A phenylalanine juts from a helix of alkyl hydroperoxide reductase C, a peroxide-reducing enzyme, offering a broad ring for a binder to settle against. This enzyme was the target for a 94-residue minibinder, edited in successive variants, each built on the best design so far (the working design). Every structure and every effect on binding described here was computed, not measured.

Target sequence: MLTIGDKFPNYKLKAAVGTDIESAFTEIENTTYEGKWQLVFFYPKDFTFVCPTEIKAFSDLSDEFADRDCQVLAASTDTEFVHLAWRQHHEDLKDLQIPMLADVKRELSSALGILHPEEGVATRATFLVDPQGIIRHVSVTDMSVGRNPKEVLRILDALQTDELCPCNWQPGDDVLKAA

Starting binder: GHHLGNLSDDTIDRMIDELEDLADYYEDELYDEGNEAYSKLAREMLDGMIYILEILRDNGGAEEARRALIDMIDRFEEYYGYDDRIDEVEDYLQ

Predicted complex (target, then binder):
């Protein structure tokens, strides 16, 4: 599995961005958001009863991430058509503000080292990538625990201070000066 | 780019009819092993398949859309088991 300090892999993937077939599909690549941070979070499958609330939670914070020059991206190994159908038919997903990447060939999940060897779907991994394409935070969350997008936002805030942030730091707290 | 031109509108309409019949079953029935969440998910999956079939019928088919339907059928069967109506739809996609 790739970790902090590694370069996020190059990718070029179809994505679902809306609910209307005429405009719901786009192609996103690692240079699409050049100069910005990227939060790329993975989930195993579309059409589950657990994952949609988590995806909505990340999307509900997408304006906060955007204010910090960070694009939020959801990803699974399902096709962009499955993504579109799910966005159309789930209450929590109809108004999603974030793209859903279709890693159909498993190339990105495999390069990251997060592809489940038996099930062939992505693990619940979260990557925070800086504007130079370097991984600055990574987590993998067990199936029994919903992720906390606010924690990722706190980490982004801390990283953007460019200072040493002490334990339990919150935005507005003092920082430690680098030695 | 050639779409899935081998499926006629009449065939797609029959596939939709089978999925609508199955979706009605999950909408109207309380099942011994089912609960509201499982019945809601089944309906969402079936409605999603119907929506992709409508795209294929109305816009012409893409190989990715056929693949999406096969994947959703396999996932539905994994969750809810075998059903003749879903199997018939899968046969048309072959």
């Amino acid at each position: 599995m790739l970790t902090i300090g590694d370069k996020f892999p190059n990718y070029k993937l179809k994505a679902a961005v809306g609910t209307d077939i005429e405009s719901a599909f786009t192609e996103i690549e690692n240079t699409t958001y050049e100069g910005k941070w990227q939060l790329v979070f993975f989930y195993p499958k579309d059409f589950t009863f657990v994952c949609p609330t988590e995806i909505k939670a990340f999307s509900d914070l997408s304006d906060e991430f955007a204010d910090r020059d960070c694009q939020v991206l959801a990803a699974s190994t399902d096709t962009e058509f499955v993504h579109l159908a799910w966005r159309q038919h789930h209450e929590d997903l109809k108004d999603l503000q974030i793209p859903m990447l279709a890693d159909v060939k498993r190339e990105l999940s495999s390069a990251l080292g997060i592809l489940h060897p038996e099930e062939g779907v992505a693990t619940r991994a979260t990557f925070l990538v800086d504007p130079q394409g370097i991984i600055r935070h990574v987590s993998v969350t067990d199936m029994s625990v919903g992720r906390n997008p606010k924690e990722v936002l706190r980490i982004l805030d801390a990283l953007q201070t460019d200072e040493l942030c002490p334990c339990n730091w919150q935005p507005g707290d003092d920082v430690l000066k680098a030695a | 780019g050639h779409h899935l031109g081998n499926l006629s509108d009449d065939t797609i309409d029959r596939m939709i009819d089978e999925l609508e019949d199955l979706a009605d079953y999950y909408e109207d029935e309380l099942y011994d092993e089912g609960n509201e969440a499982y019945s809601k998910l089944a309906r969402e999956m079936l409605d999603g398949m119907i929506y992709i079939l409508e795209i294929l019928r109305d816009n012409g088919g893409a190989e990715e859309a056929r693949r999406a339907l096969i994947d959703m059928i396999d996932r539905f069967e994994e969750y809810y088991g075998y059903d003749d109506r879903i199997d018939e739809v899968e046969d048309y996609l072959q």

At the outset, the binder's second and third helices met that ring, the target's Phe81, and reached across to a target loop carrying Lys45, Phe47 and Phe49.

The first variant, Leu41Gln+Glu64Asn, was predicted to bind more tightly than the start. On binder helix 2, Leu41 had packed against the target's Phe47, Thr48 and Phe49; glutamine kept Phe49 and hydrogen-bonded to the Phe47 backbone. On helix 3, Glu64 had touched only the target's Phe81, whereas asparagine also reached Thr79 and hydrogen-bonded to Glu80. Neutral amides plausibly suit both spots, and both edits entered the working design.

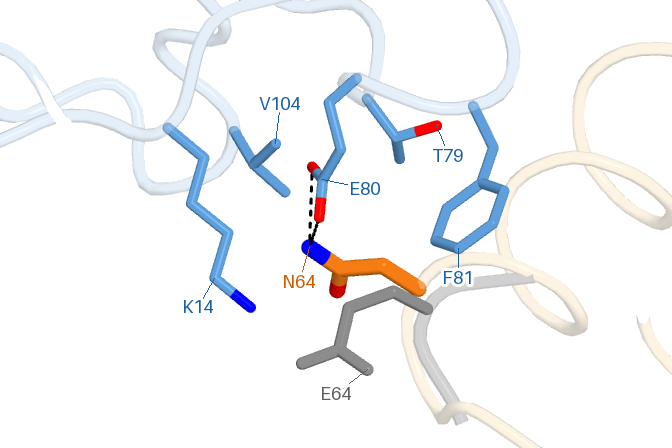
Glu64Asn near the target's Thr79, Glu80 and Phe81, with the old side chain gray, the new one orange and target residues blue. Each close-up shows one of several predicted models, with close polar atoms joined by dashes; the text goes by what most predictions agree on, which may be fewer bonds.

Given Ala62Gly+Met72Arg, binding was expected to be greatly diminished. Binder loop residue Ala62 had rested on the target's Phe81, and Met72, in helix 3, on Phe47 and Val82. No reliable pose emerged, but a charge would likely sit poorly on that nonpolar patch.

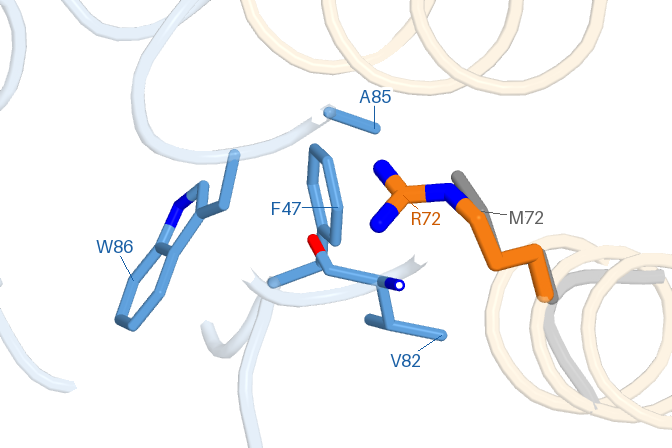
Met72Arg, overlaid on the earlier pose, by the target's Phe47 and Val82.

Glu44Asn+Met45Ser+Ala68Thr, modelled against the target, showed a large loss in affinity. These binder positions had touched the target's His90, Phe47 and Phe81, respectively. The variant could not be placed with confidence; serine may have been too small and polar to cover Phe47.

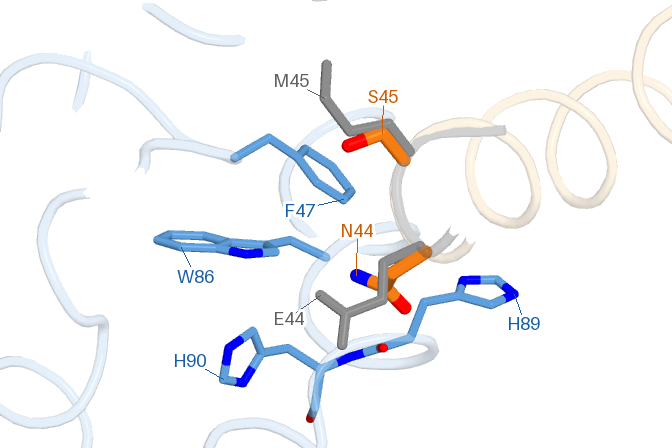
Glu44Asn and Met45Ser, overlaid on the earlier pose, near the target's Phe47 and His90.

In the Lys40Arg+Met72Phe+Glu78Lys variant, predicted binding was far weaker, again without a dependable pose. The binder's Lys40 and Glu78 had formed salt bridges with the target's Glu91 and Lys45. Reversing the charge at 78 would invite repulsion, while a rigid ring at 72 might not fit as methionine had.

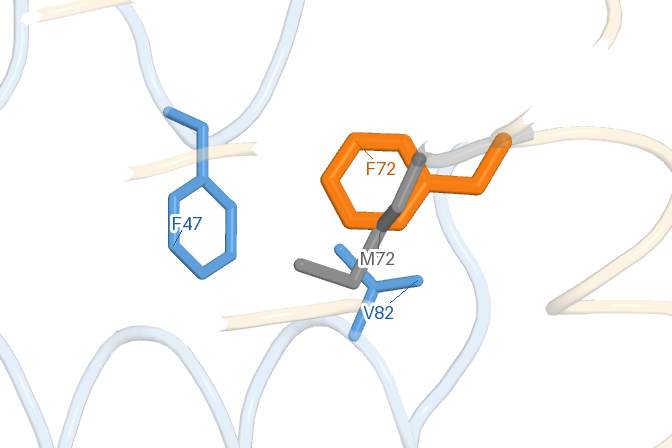
Met72Phe beside the target's Phe47 and Val82.

Arg75Tyr+Glu78Thr impaired computed binding. On binder helix 3, Arg75 had bridged to the target's Asp78 and hydrogen-bonded to the Asp46 backbone. Tyrosine merely packed on Lys45 and Val121, and threonine lost the salt bridge to Lys45. Packing apparently did not repay the missing charge pairs. None of these four variants was kept.

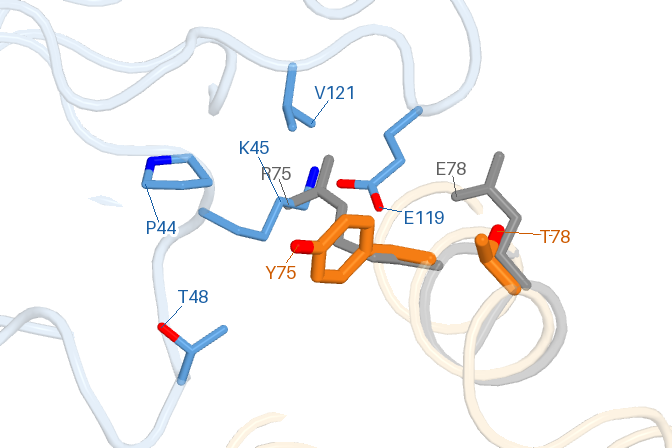
Arg75Tyr and Glu78Thr, with the old binder overlaid, near the target's Lys45 and Val121.

Asn64Asp+Glu78Lys came out as probably much looser than the working design. The binder's Asp64 found a salt bridge with the target's Lys14, but traded the hydrogen bond to Glu80 for a like-charge encounter. The new Lys78 similarly faced the target's Lys45. Two repulsions seemed to outweigh one attraction, and the pair was dropped.

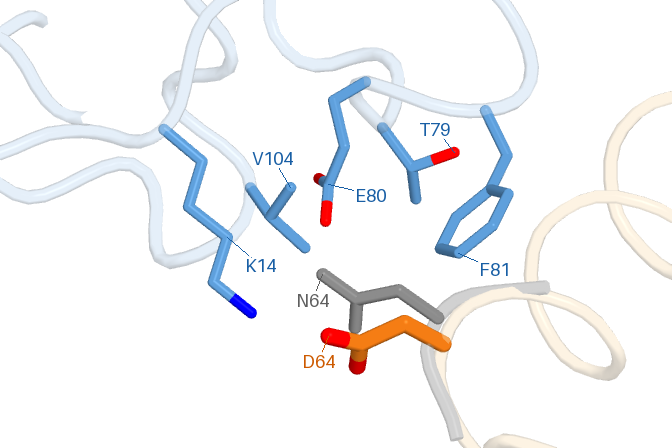
Asn64Asp among the target's Lys14, Glu80 and Phe81.

With Gly48Asp+Ile52Leu+Met72Phe, expected binding fell sharply. The binder docked differently: Asp48 hydrogen-bonded to the target's Thr79, where glycine had grazed Ala85 and His89. Leu52 moved from Phe81 and Ala85 to Phe47, and Phe72 left Phe47 for Phe81, Val82 and Ala85. Added bulk at 48 or 72 may have prevented the original fit, and the variant was discarded.

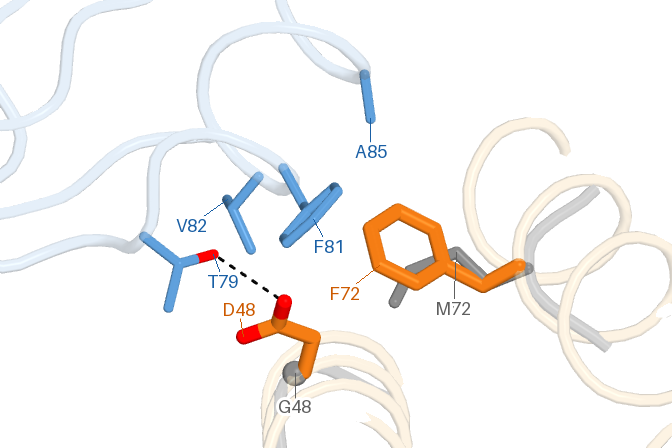
Met72Phe and Gly48Asp, with the old binder overlaid, by the target's Thr79, Phe81 and Val82.

Lys40Arg+Met45Ala brought a large predicted loss in affinity and no trustworthy pose, so it too was set aside. Arginine preserved the charge that had paired with the target's Glu91, making the shortened side chain over Phe47 the likelier, though unproven, cause.

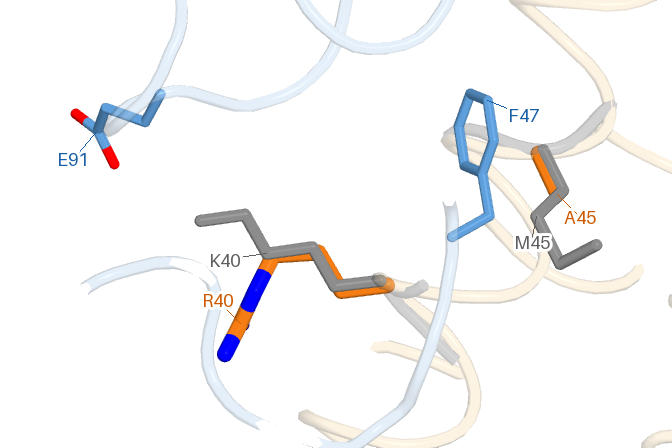
Lys40Arg and Met45Ala, overlaid on the earlier pose, near the target's Glu91 and Phe47.

In the Tyr38Gln+Asn59Tyr variant, the modelled bond with the target was stronger. Both edits lay on binder helix 2. Glutamine still packed on the target's Phe49, while Tyr59 reached Ile21, where asparagine had made no lasting contact. Covering that nonpolar side chain may have helped, even as the Lys40 bridge to the target's Glu91 disappeared. This became the working design.

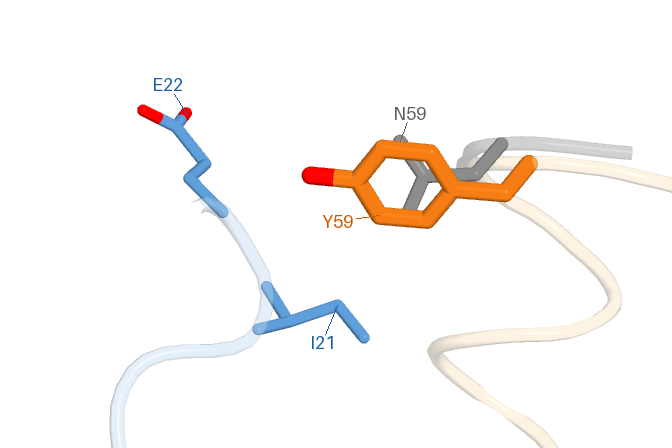
Asn59Tyr beside the target's Ile21 and Glu22.

Ile55Tyr+Ala65Lys severely impaired predicted binding. The larger residues kept their target partners, Ile21 and Phe81 for position 55 and Phe81 for 65. However, the binder's Tyr59, Ala62 and Asn64 each lost a contact, suggesting that the bulk pushed neighbors away. The edits were not retained.

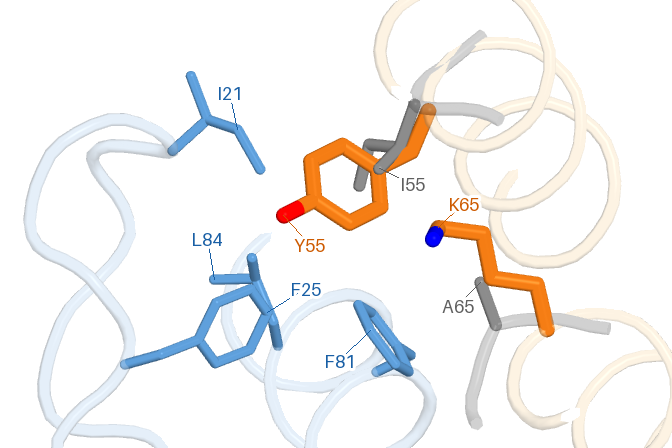
Ile55Tyr and Ala65Lys around the target's Ile21 and Phe81.

Asn64Ser+Ala68Leu+Tyr79Trp probably bound far more loosely, and its modelled placement was uncertain. The binder's Asn64 and Tyr79 had hydrogen-bonded to the target's Glu80 and Phe47 backbone, and Ala68 had skimmed Thr79, Phe81 and Val82. The edits could have broken both bonds and crowded that gap, and were left behind.

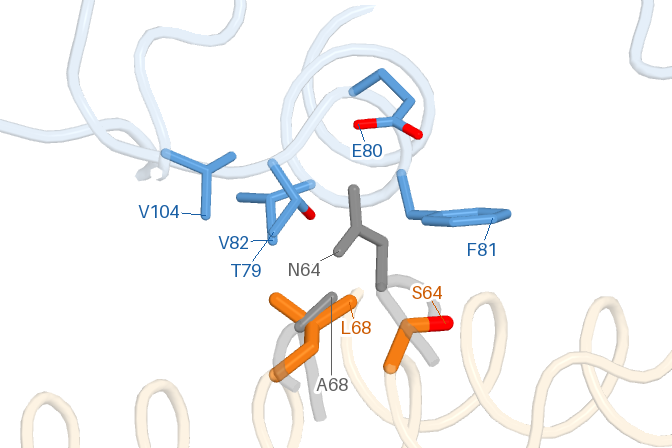
Asn64Ser and Ala68Leu near the target's Thr79, Glu80, Phe81 and Val82.

Given Asn64Val+Ala65Lys+Tyr80Asp, the expectation was much weaker binding. Valine still packed on the target's Thr79 and Phe81 but could not hydrogen-bond to Glu80. Lys65 stayed on Phe81, yet the binder's Ala62 again came off that ring, and Arg67 left the target's Thr79 and Val104. Asp80 lost tyrosine's faint touch on Phe49. The working design stood.

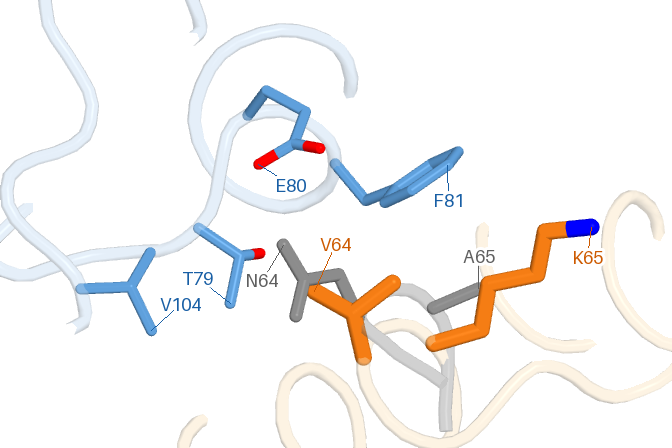
Asn64Val and Ala65Lys by the target's Thr79, Glu80 and Phe81.

Met45Val+Arg75Trp+Tyr80Val showed a steep drop in computed affinity and was passed over. Val45 still met the target's Phe47, while Val80 no longer brushed Phe49. Trp75 hydrogen-bonded to the Phe47 backbone but gave up arginine's bonds to Asp46 and Asp78, and the binder's Glu78 lost the target's Lys45. Once more, a ring seemed a poor substitute for charge pairing.

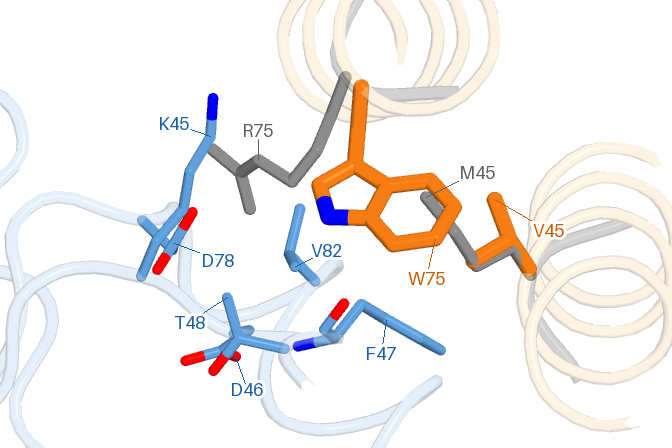
Arg75Trp and Met45Val near the target's Asp46, Phe47 and Asp78.

For Ala65Ile+Met72Tyr, the predicted bond was far weaker, with no credible pose, and neither edit was kept. Alanine had fitted against the target's Phe81, and methionine against Phe47 and Val82. A branched chain and a stiff ring may have overfilled those spaces.

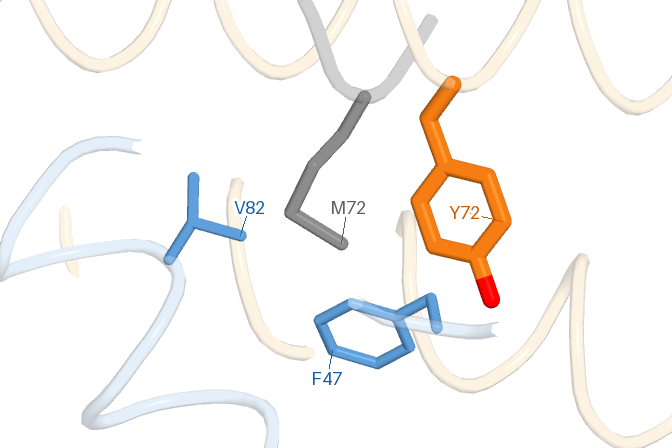
Met72Tyr beside the target's Phe47 and Val82.

Ala37Thr+Tyr51Met reduced modelled binding and was not adopted. On binder helix 2, threonine packed on the target's Phe49, which alanine had only grazed. Met51 kept tyrosine's contacts with Leu84, Ala85 and Gln88 but missed His89, and the binder's Ile52 slipped off Ala85. Thinner coverage of this target helix may explain the loss.

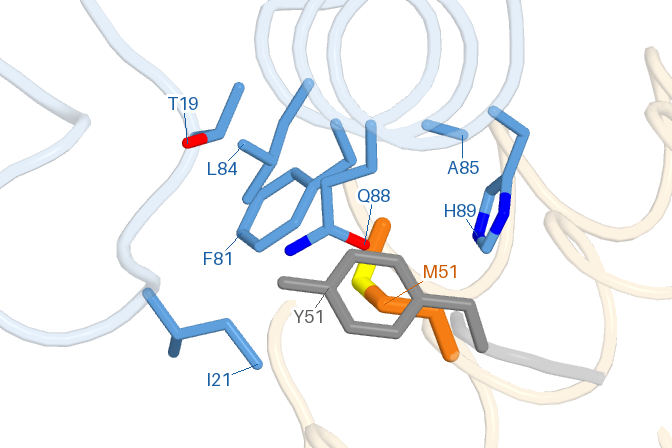
Tyr51Met along the target's Leu84, Ala85, Gln88 and His89.

Ala37Ser+Ala65Gln+Ala68His was predicted to be much looser and could not be positioned reliably. The binder's Ala37 had lain near the target's Phe49, and the other two alanines by Phe81, where larger polar groups probably lacked room. The working design was unchanged.

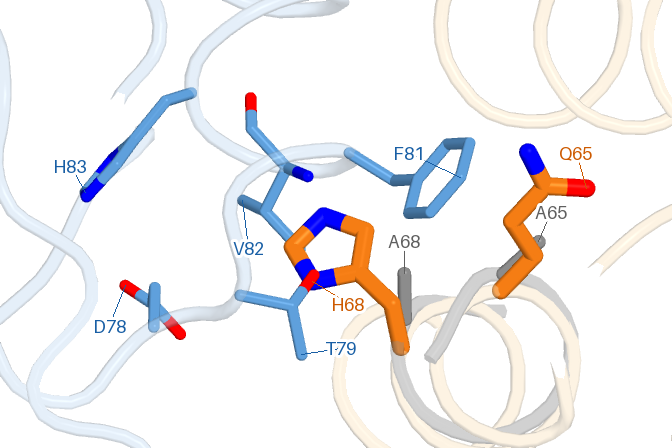
Ala68His and Ala65Gln, overlaid on the earlier pose, near the target's Thr79, Phe81 and Val82.

With Tyr51Leu+Ala68Gly+Ile73Ala, binding was expected to improve. Leucine kept tyrosine's target partners, including the His89 that methionine had missed. Gly68 only skimmed Thr79 and Val82, and position 73 had no stable target contact before or after. The binder's Ile52 regained the target's Phe81, and Asn64 added a backbone hydrogen bond to Thr79. Smaller side chains may have allowed closer seating, though no edit was tested alone. All three were kept.

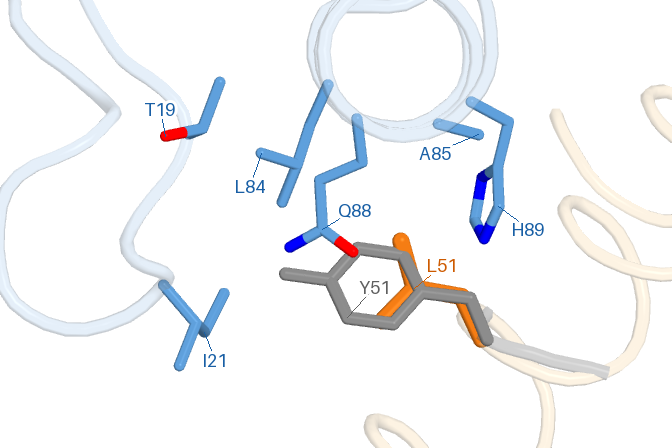
Tyr51Leu along the target's Leu84, Ala85, Gln88 and His89.

That variant was the best overall, with a confidently modelled interface and far better predicted binding than the start. It carried Tyr38Gln+Leu41Gln+Tyr51Leu+Asn59Tyr+Glu64Asn+Ala68Gly+Ile73Ala.

Final binder: GHHLGNLSDDTIDRMIDELEDLADYYEDELYDEGNEAQSKQAREMLDGMILILEILRDYGGAENARRGLIDMADRFEEYYGYDDRIDEVEDYLQ

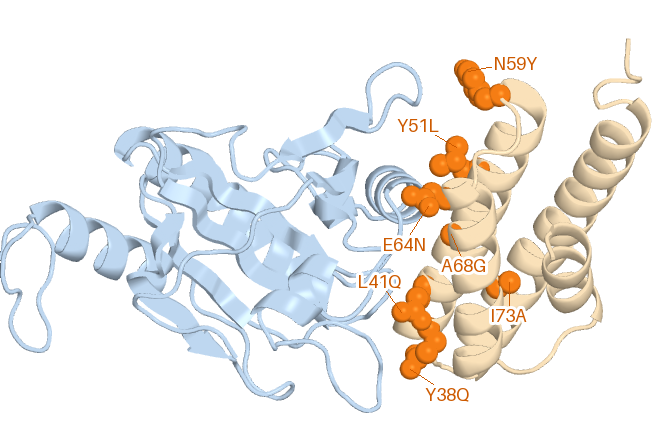
The final complex, with the target pale blue, the binder pale orange and side chains that differ from the start as orange spheres.

Since edits always came in groups, the lessons for single positions remain inferences. Around the target's Phe81, the predictions favor a close nonpolar fit: isoleucines at binder positions 52 and 55, alanines at 62 and 65, and a very small residue at 68. They favor flexible methionines at 45 and 72 over the target's Phe47, leucine at 51 along Leu84 to His89, and tyrosine at 59 by Ile21 and Glu22. At the polar margins, they favor the binder's Gln41 and Tyr79 bonding to the Phe47 backbone, Asn64 to Glu80, Arg75 to the target's Asp78, and Glu78 to Lys45. They argue against bulk at 65 and 68, rings at 72 or 75, shortening Met45, and like charges facing the target's Glu80 or Lys45.